The target is CoA pyrophosphatase from a Planctomycetota bacterium.

Target sequence: MALTPEELAFTELGDRLRGLARRRSRAELRPAAVLVPLSWRSGDLWVTLIRRPGSMTSHSGQVACPGGRVDPGETSREAALRETHEELGIPAQSVEVLGPLHDVEVLVSGHVVTPWVARIPPDLELAPNPDEVERVFAVPLAALADPAQGRFRLEELKHAGKRYQVPYWNYADEVIWGATGRMLLDLLRVLERAPTARS

Starting minibinder sequence: MSKKEFDLENMSLEEKIKLLREYAERIGSSELEILANAQAMIPKEEKDKKPPEEVFEQAVDLALQFYEKELKKEQ

Computed backbone of the complex, before any changes:
Amino acid sequence: MALTPEELAFTELGDRLRGLARRRSRAELRPAAVLVPLSWRSGDLWVTLIRRPGSMTSHSGQVACPGGRVDPGETSREAALRETHEELGIPAQSVEVLGPLHDVEVLVSGHVVTPWVARIPPDLELAPNPDEVERVFAVPLAALADPAQGRFRLEELKHAGKRYQVPYWNYADEVIWGATGRMLLDLLRVLERAPTARS
Amino acid sequence: MSKKEFDLENMSLEEKIKLLREYAERIGSSELEILANAQAMIPKEEKDKKPPEEVFEQAVDLALQFYEKELKKEQ
């Protein structure tokens, strides 16, 4: 039986992740992990993201992948699955882990985050934990890959005479940048779908 | 304030930290979380070549430039 477009997409992604020459991290950083949950919807891959709760205000919090710190005796893969279940109610048996992306070092807090790319069913009923999640939303990778103004920006920032191009997305009134932005850009690069900024 | 452009090259670190605190309060986050996100944008090769205090200062500058852009978006 021939593979469907969905099966081809996930098979090719898994193959590319297995072939990825991963940037790995220093052993002294404390481990954390996130899940990058992908579902097949409307002919494309969609990533599920969360906005963490703000402190005293009702509006804010950072956009993130579900995840958290790795507990003693746990692998980063296990932590990603456990935290995703705690935060979104996604049972580990519904998740097909495809492979990790590059580690993201967070030196200011002494952590390293391993992002685990995974397939989830598109019709999965989520149960967001309001203590951990203010909003859940999904983003089509086509929207992240689109170079058009207003969604993707490669912002030029400056420090000590050097210039830095920082990926930045707007989607459904959410801002995606920082560690999450890096992880999504790395995913898009693996898929050879990374956007290019207009000059 | 939302129309102010930050003069980061002429601000002291203390002044920058006050702005970063303002940003954290505005979005219901913490200074550490914001800095972690800004630091994640710096290439690993670059971070490996400089002392942690320089990475910290760079992260502050990047975070405040992002804050400035967020303020302009609200107009």

Every structure and binding outcome here was predicted by computer, and none was measured.

We began with E46D in the binder's third helix, where the glutamate lay against the target's Y164 and hydrogen-bonded to it. Computed binding stayed about level. The shorter aspartate only grazed Y164, suggesting that this contact contributed little, and we kept the starting design.

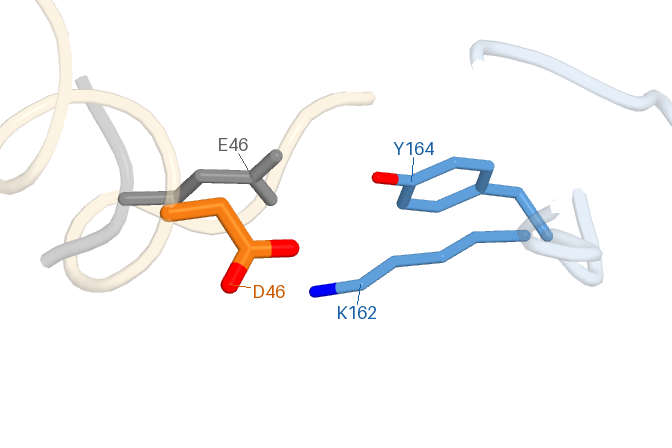
E46D near the target's K162 and Y164, with the old side chain in gray, the new one in orange and target residues in blue. In every panel, a dashed line is a polar contact in that particular model; the text counts only contacts that most of the models share.

Round two was F66E, in the binder's fourth helix. The phenylalanine rested on the target's Y168, V175 and W177. Computed binding went down, and the variant could not be placed reliably. That patch is largely nonpolar, so a carboxylate there would probably give up water without finding a partner.

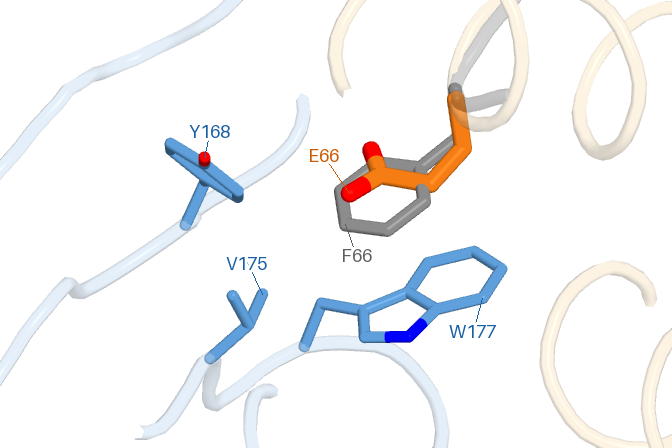
F66E overlaid on the earlier pose, beside the target's Y168, V175 and W177.

Next came E54H+F66L, pairing that same phenylalanine with a glutamate that had no consistent contact with the target. There was no real change in computed binding, so neither substitution was kept. H54 found no steady partner either, while L66 settled against the target's L157 and W177. Apparently a nonpolar side chain could serve here without being aromatic.

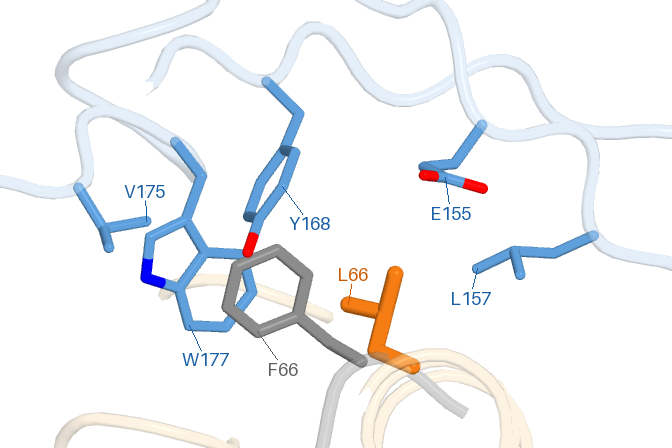
F66L with the target's E155, L157, Y168, V175 and W177.

In round four we tried Q39L+F66E+E70D. Q39, in the binder's second helix, lay along the target's V106, L107 and V108 and hydrogen-bonded to the backbone of the latter two. F66 sat on its nonpolar patch, and E70 brushed the target's Y168 and V175. Computed binding fell, leaving no trustworthy structure. F66E had already done that alone, so we learned little about its companions.

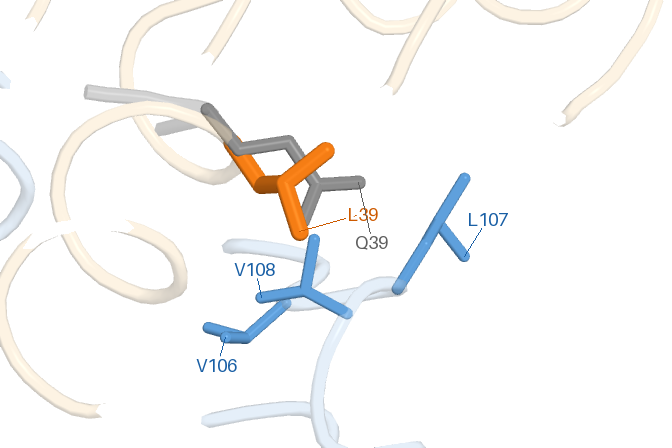
Q39L overlaid on the earlier pose, beside the target's V106, L107 and V108.

Q39I+Q58Y changed the same backbone-binding glutamine along with Q58, in the fourth helix, which touched the target's H159 and hydrogen-bonded to its Y164. Down went computed binding, with the pose uncertain. Isoleucine cannot make an amide's hydrogen bonds, and tyrosine may have been too bulky, but the round did not separate these possibilities.

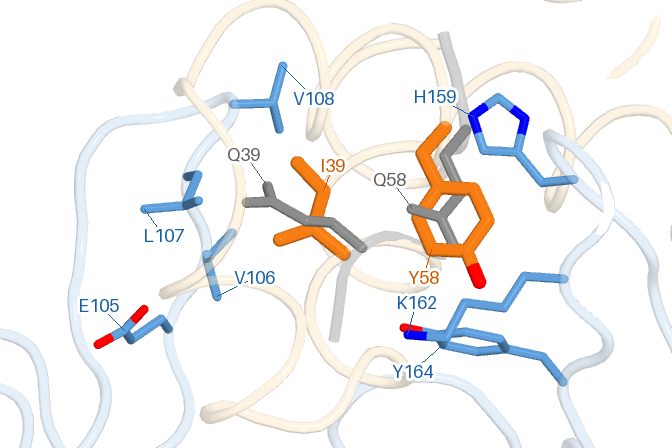
Q39I+Q58Y near the target's E105 to V108, H159, K162 and Y164.

Round six combined G28L+N37F+E70L. The loop residue G28 skimmed the target's P53, G54, S55 and S60, and E70 was likewise peripheral. N37 nestled against the target's W177 and G178, hydrogen-bonding to its Q62 and the backbone of A179. The combination sent computed binding down and gave no dependable pose. A phenyl ring would forfeit N37's side-chain hydrogen bonds, though replacing a flexible glycine could also have mattered.

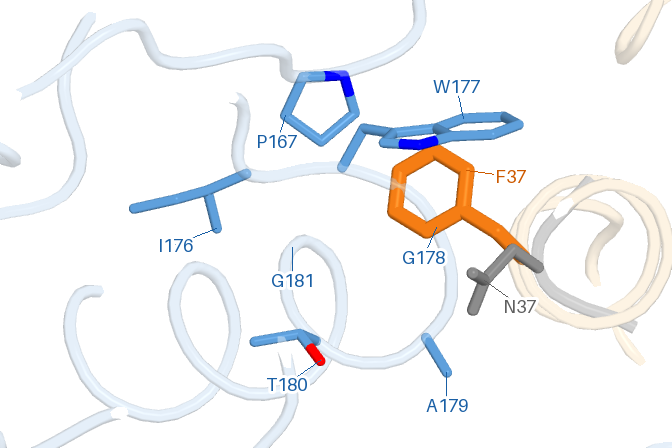
N37F overlaid on the earlier pose, near the target's P167 and I176 to G181.

Then we tested I27V+A38G+M41Q. I27 shared a backbone hydrogen bond with the target's G61, A38 touched its W177, and M41 lay over its V166, P167 and G178. Computed binding dropped, and the placement was unclear. Glycine tends to loosen a helix, and glutamine would put a polar group on a nonpolar surface; either might have contributed.

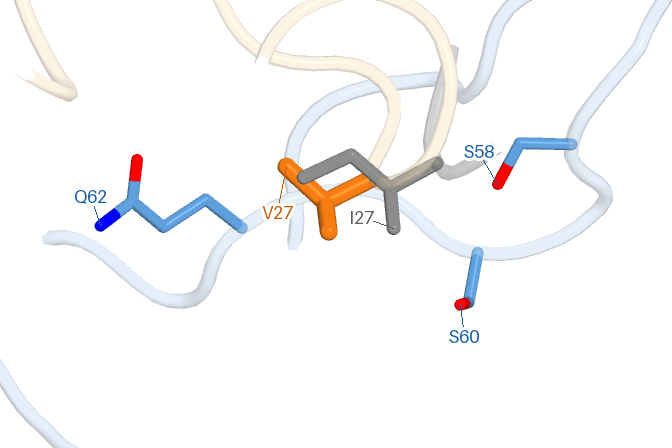
I27V near the target's S58, S60 and Q62.

Round eight, N37Q, lengthened the amide that bridged the target's Q62 and A179 backbone. This left computed binding about where it was, and we kept asparagine. Q37 lost the bond to Q62 but held the one to A179 and stayed against W177 and G178. The Q62 bond therefore looked dispensable.

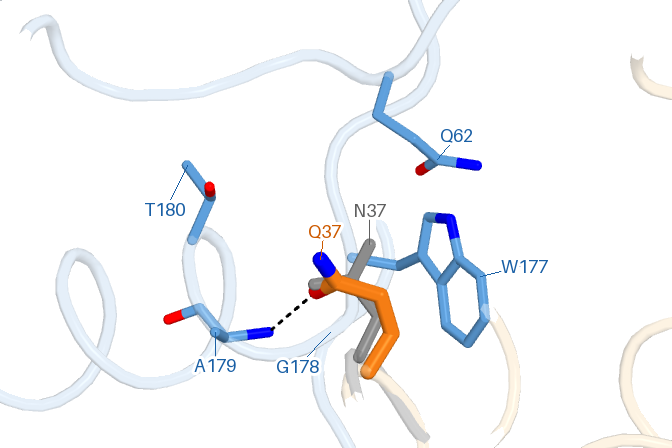
N37Q with the target's Q62 and W177 to T180.

With G28S+L32Y+Q39V, we altered the lightly engaged loop glycine, a leucine resting on the target's S109, and the glutamine bonded to the backbone of its L107 and V108. Computed binding went down, and no convincing pose emerged. Every nonpolar replacement of Q39 had now accompanied a decline, consistent with a need for its amide, although none was tested alone.

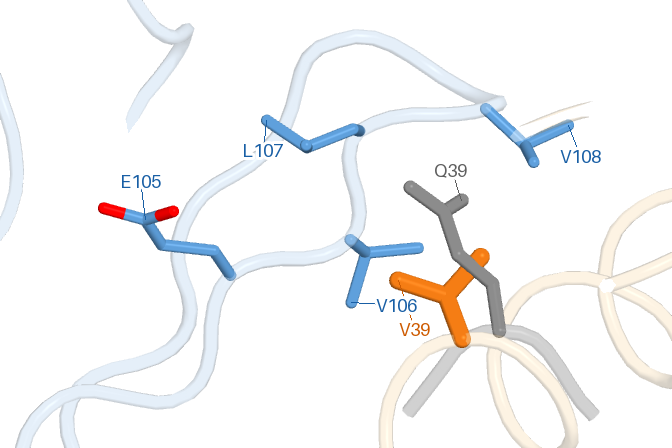
Q39V beside the target's E105, V106, L107 and V108.

Round ten was E57S+E70S. Both glutamates sat at the fringe of the fourth helix's contacts, E57 near the target's H159 and E70 near its Y168 and V175. Computed binding hardly moved, and the pair was set aside. S57 still grazed H159 and S70 had no regular partner, so neither acid seemed essential.

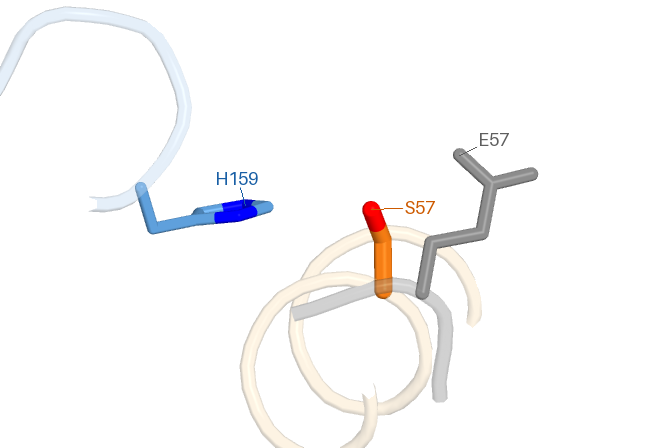
E57S beside the target's H159.

E57K then reversed the charge at that marginal contact with the target's H159. Computed binding held roughly steady, so the starting design remained the best design so far. Lysine, too, only brushed the histidine, presumably leaving its charge to the solvent.

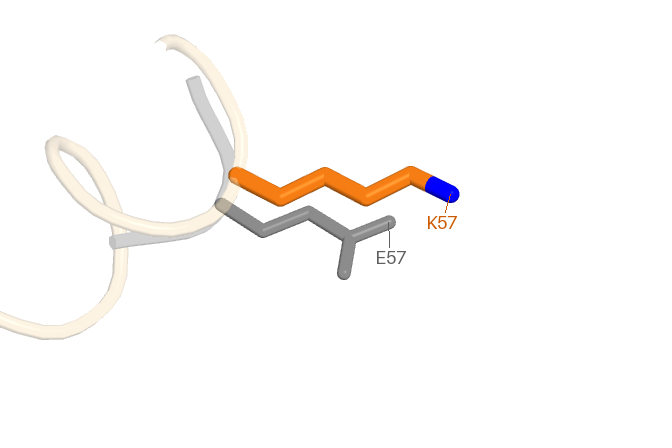
E57K, with no target residue close enough to be drawn.

In round twelve, Q58V replaced the glutamine that touched the target's H159 and hydrogen-bonded to its Y164. Computed binding went up, and this became the best design so far. Valine lay against both rings, and the binder's L62 now reached Y164 as well. Farther off, its G28 gained a backbone hydrogen bond to the target's S55. A compact nonpolar group probably suited the two rings better than a flexible amide did.

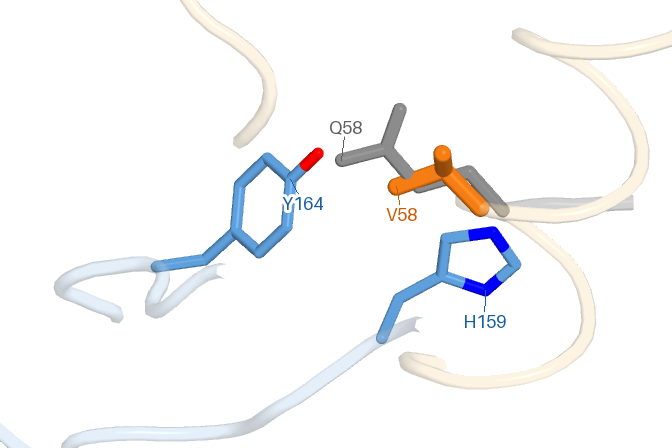
Q58V with the target's H159 and Y164.

On that background we made A40D+E46Q+E74F. A40 sat against the target's A179, and E74 just reached its H59. E46, in this design, formed a salt bridge with the target's K162 besides contacting Y164. Computed binding went down sharply, with no reliable pose. Forcing a charge into alanine's snug spot is a plausible cause, but the salt bridge was also removed, and the effects cannot be disentangled.

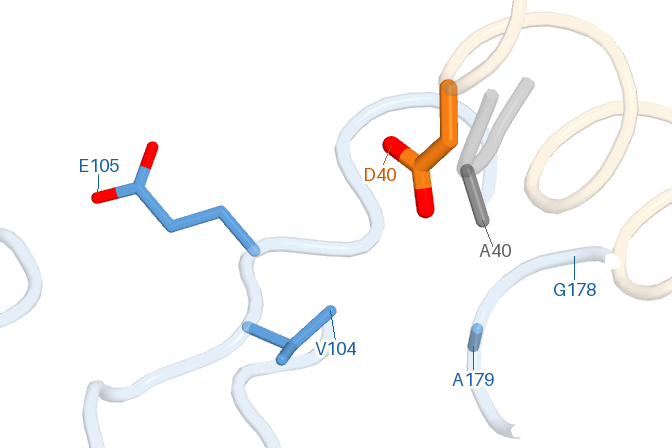
A40D near the target's V104, E105, G178 and A179.

Round fourteen, V58L+D61E, enlarged the valine lying against the target's H159 and Y164 and the aspartate hydrogen-bonded to H159. Computed binding fell below that of the best design so far. Yet both new residues kept the same partners, so their contacts do not explain the decline. Perhaps this corner preferred shorter side chains.

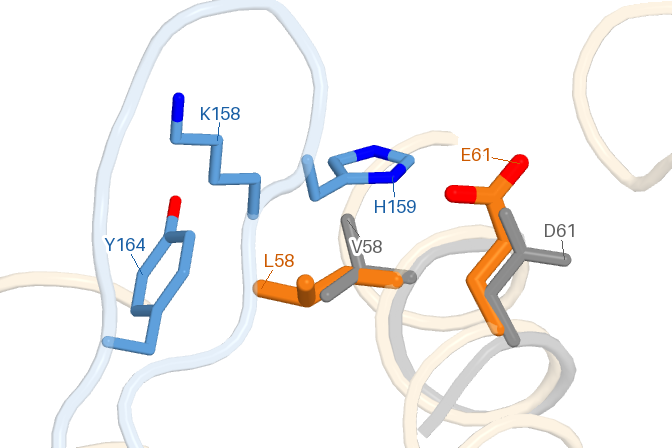
V58L+D61E with the target's K158, H159 and Y164.

We returned to the Q58V design for E70Q+K73E, toward the end of the fourth helix. E70 lightly touched the target's V175, and K73 hydrogen-bonded to its N170. Computed binding rose, and both substitutions were carried forward. Q70 made only glancing contact with the target's Y168, N170 and V175, while E73 sat near its E155, a like charge. Those contacts hardly explain a gain. A subtle repositioning may have helped, since the binder's Q39 added a hydrogen bond to the target's E105 backbone, and its Y67 bonded to the target's Q62 and W177.

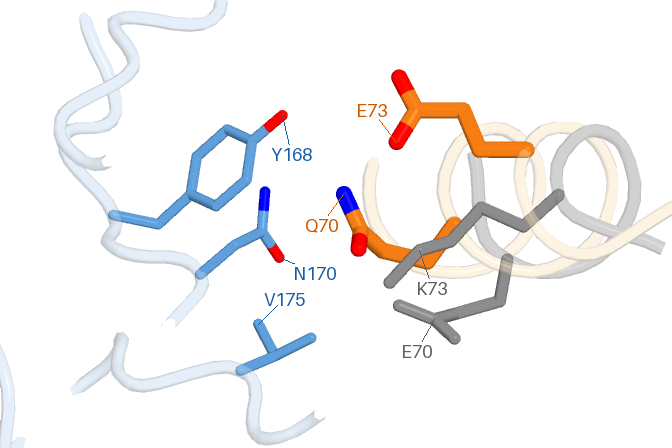
E70Q+K73E with the target's Y168, N170 and V175.

Round sixteen added K47L+L62F+F66I. K47, in the third helix, leaned on the target's L107 and made a backbone hydrogen bond with its R26. L62 touched the target's L157 and Y164, and F66 covered its V166, Y168, V175 and W177. Computed binding went up by a large margin, and we kept all three. L47 stayed on L107, F62 lay against L157 and Y164, and I66 met L157, Y168 and W177. The binder's K69 and E73 also closed in on Y168, and E73 hydrogen-bonded to the target's N170, though V58 lost touch with Y164. A larger residue at 62 beside a smaller one at 66 may have fitted this surface better, and leucine is a natural partner for L107, but no substitution was isolated.

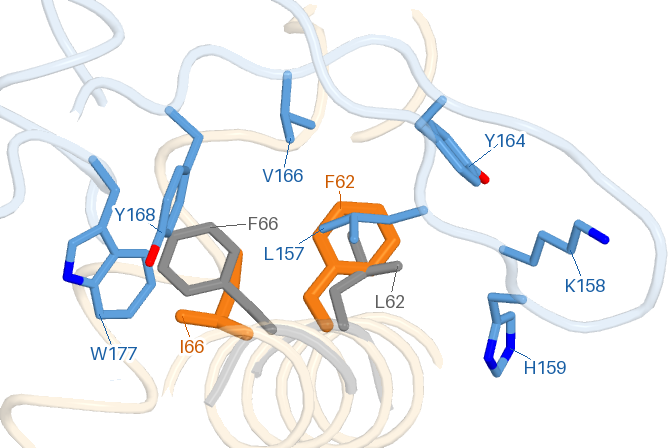
L62F+F66I with the target's L157, K158, H159, Y164, V166, Y168 and W177.

That was the best design overall, carrying K47L+Q58V+L62F+F66I+E70Q+K73E. Its computed binding was far above the start's, and its interface was predicted with confidence.

Final sequence: MSKKEFDLENMSLEEKIKLLREYAERIGSSELEILANAQAMIPKEELDKKPPEEVFEVAVDFALQIYEKQLKEEQ

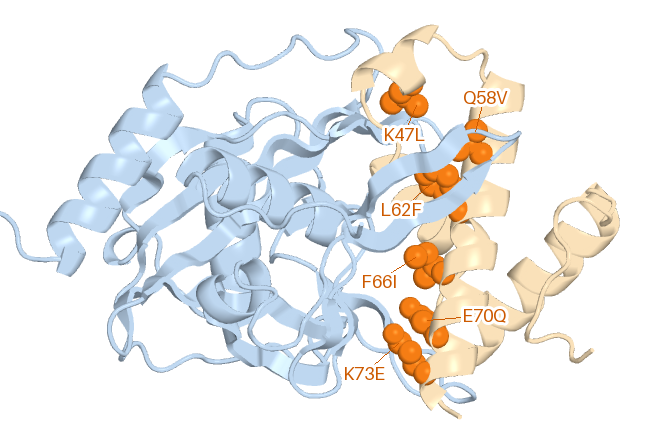
The final complex, with the target in pale blue, the binder in pale orange and side chains that differ from the start as orange spheres.

So what does this target want? The predictions favor a nonpolar face on the binder's fourth helix: compact valine at 58 against the target's H159, phenylalanine at 62 against its L157 and Y164, and a hydrophobic residue at 66, isoleucine in the best combination, against its L157, Y168 and W177. Polar residues border that face, with the binder's D61, Q65, K69 and E73 engaging the target's H159, K158 backbone, E155 and N170, respectively, and Q70 resting on the target's Y168.

On the second helix, the predictions favor keeping amides at 37 and 39 to bond with the target's backbone at A179 and around L107, a small residue at 40, and methionine at 41 over the target's V166 and P167. Leucine at 47 complements the target's L107. Support for most of these choices comes from modelled contacts and combined substitutions, so it is tentative, whereas position 57 appeared plainly tolerant.

The clearest thing to avoid is an acid at 66. The predictions also counsel caution with nonpolar residues at 39, a bulky ring at 37, a charge at 40, and lengthening 58 and 61 together.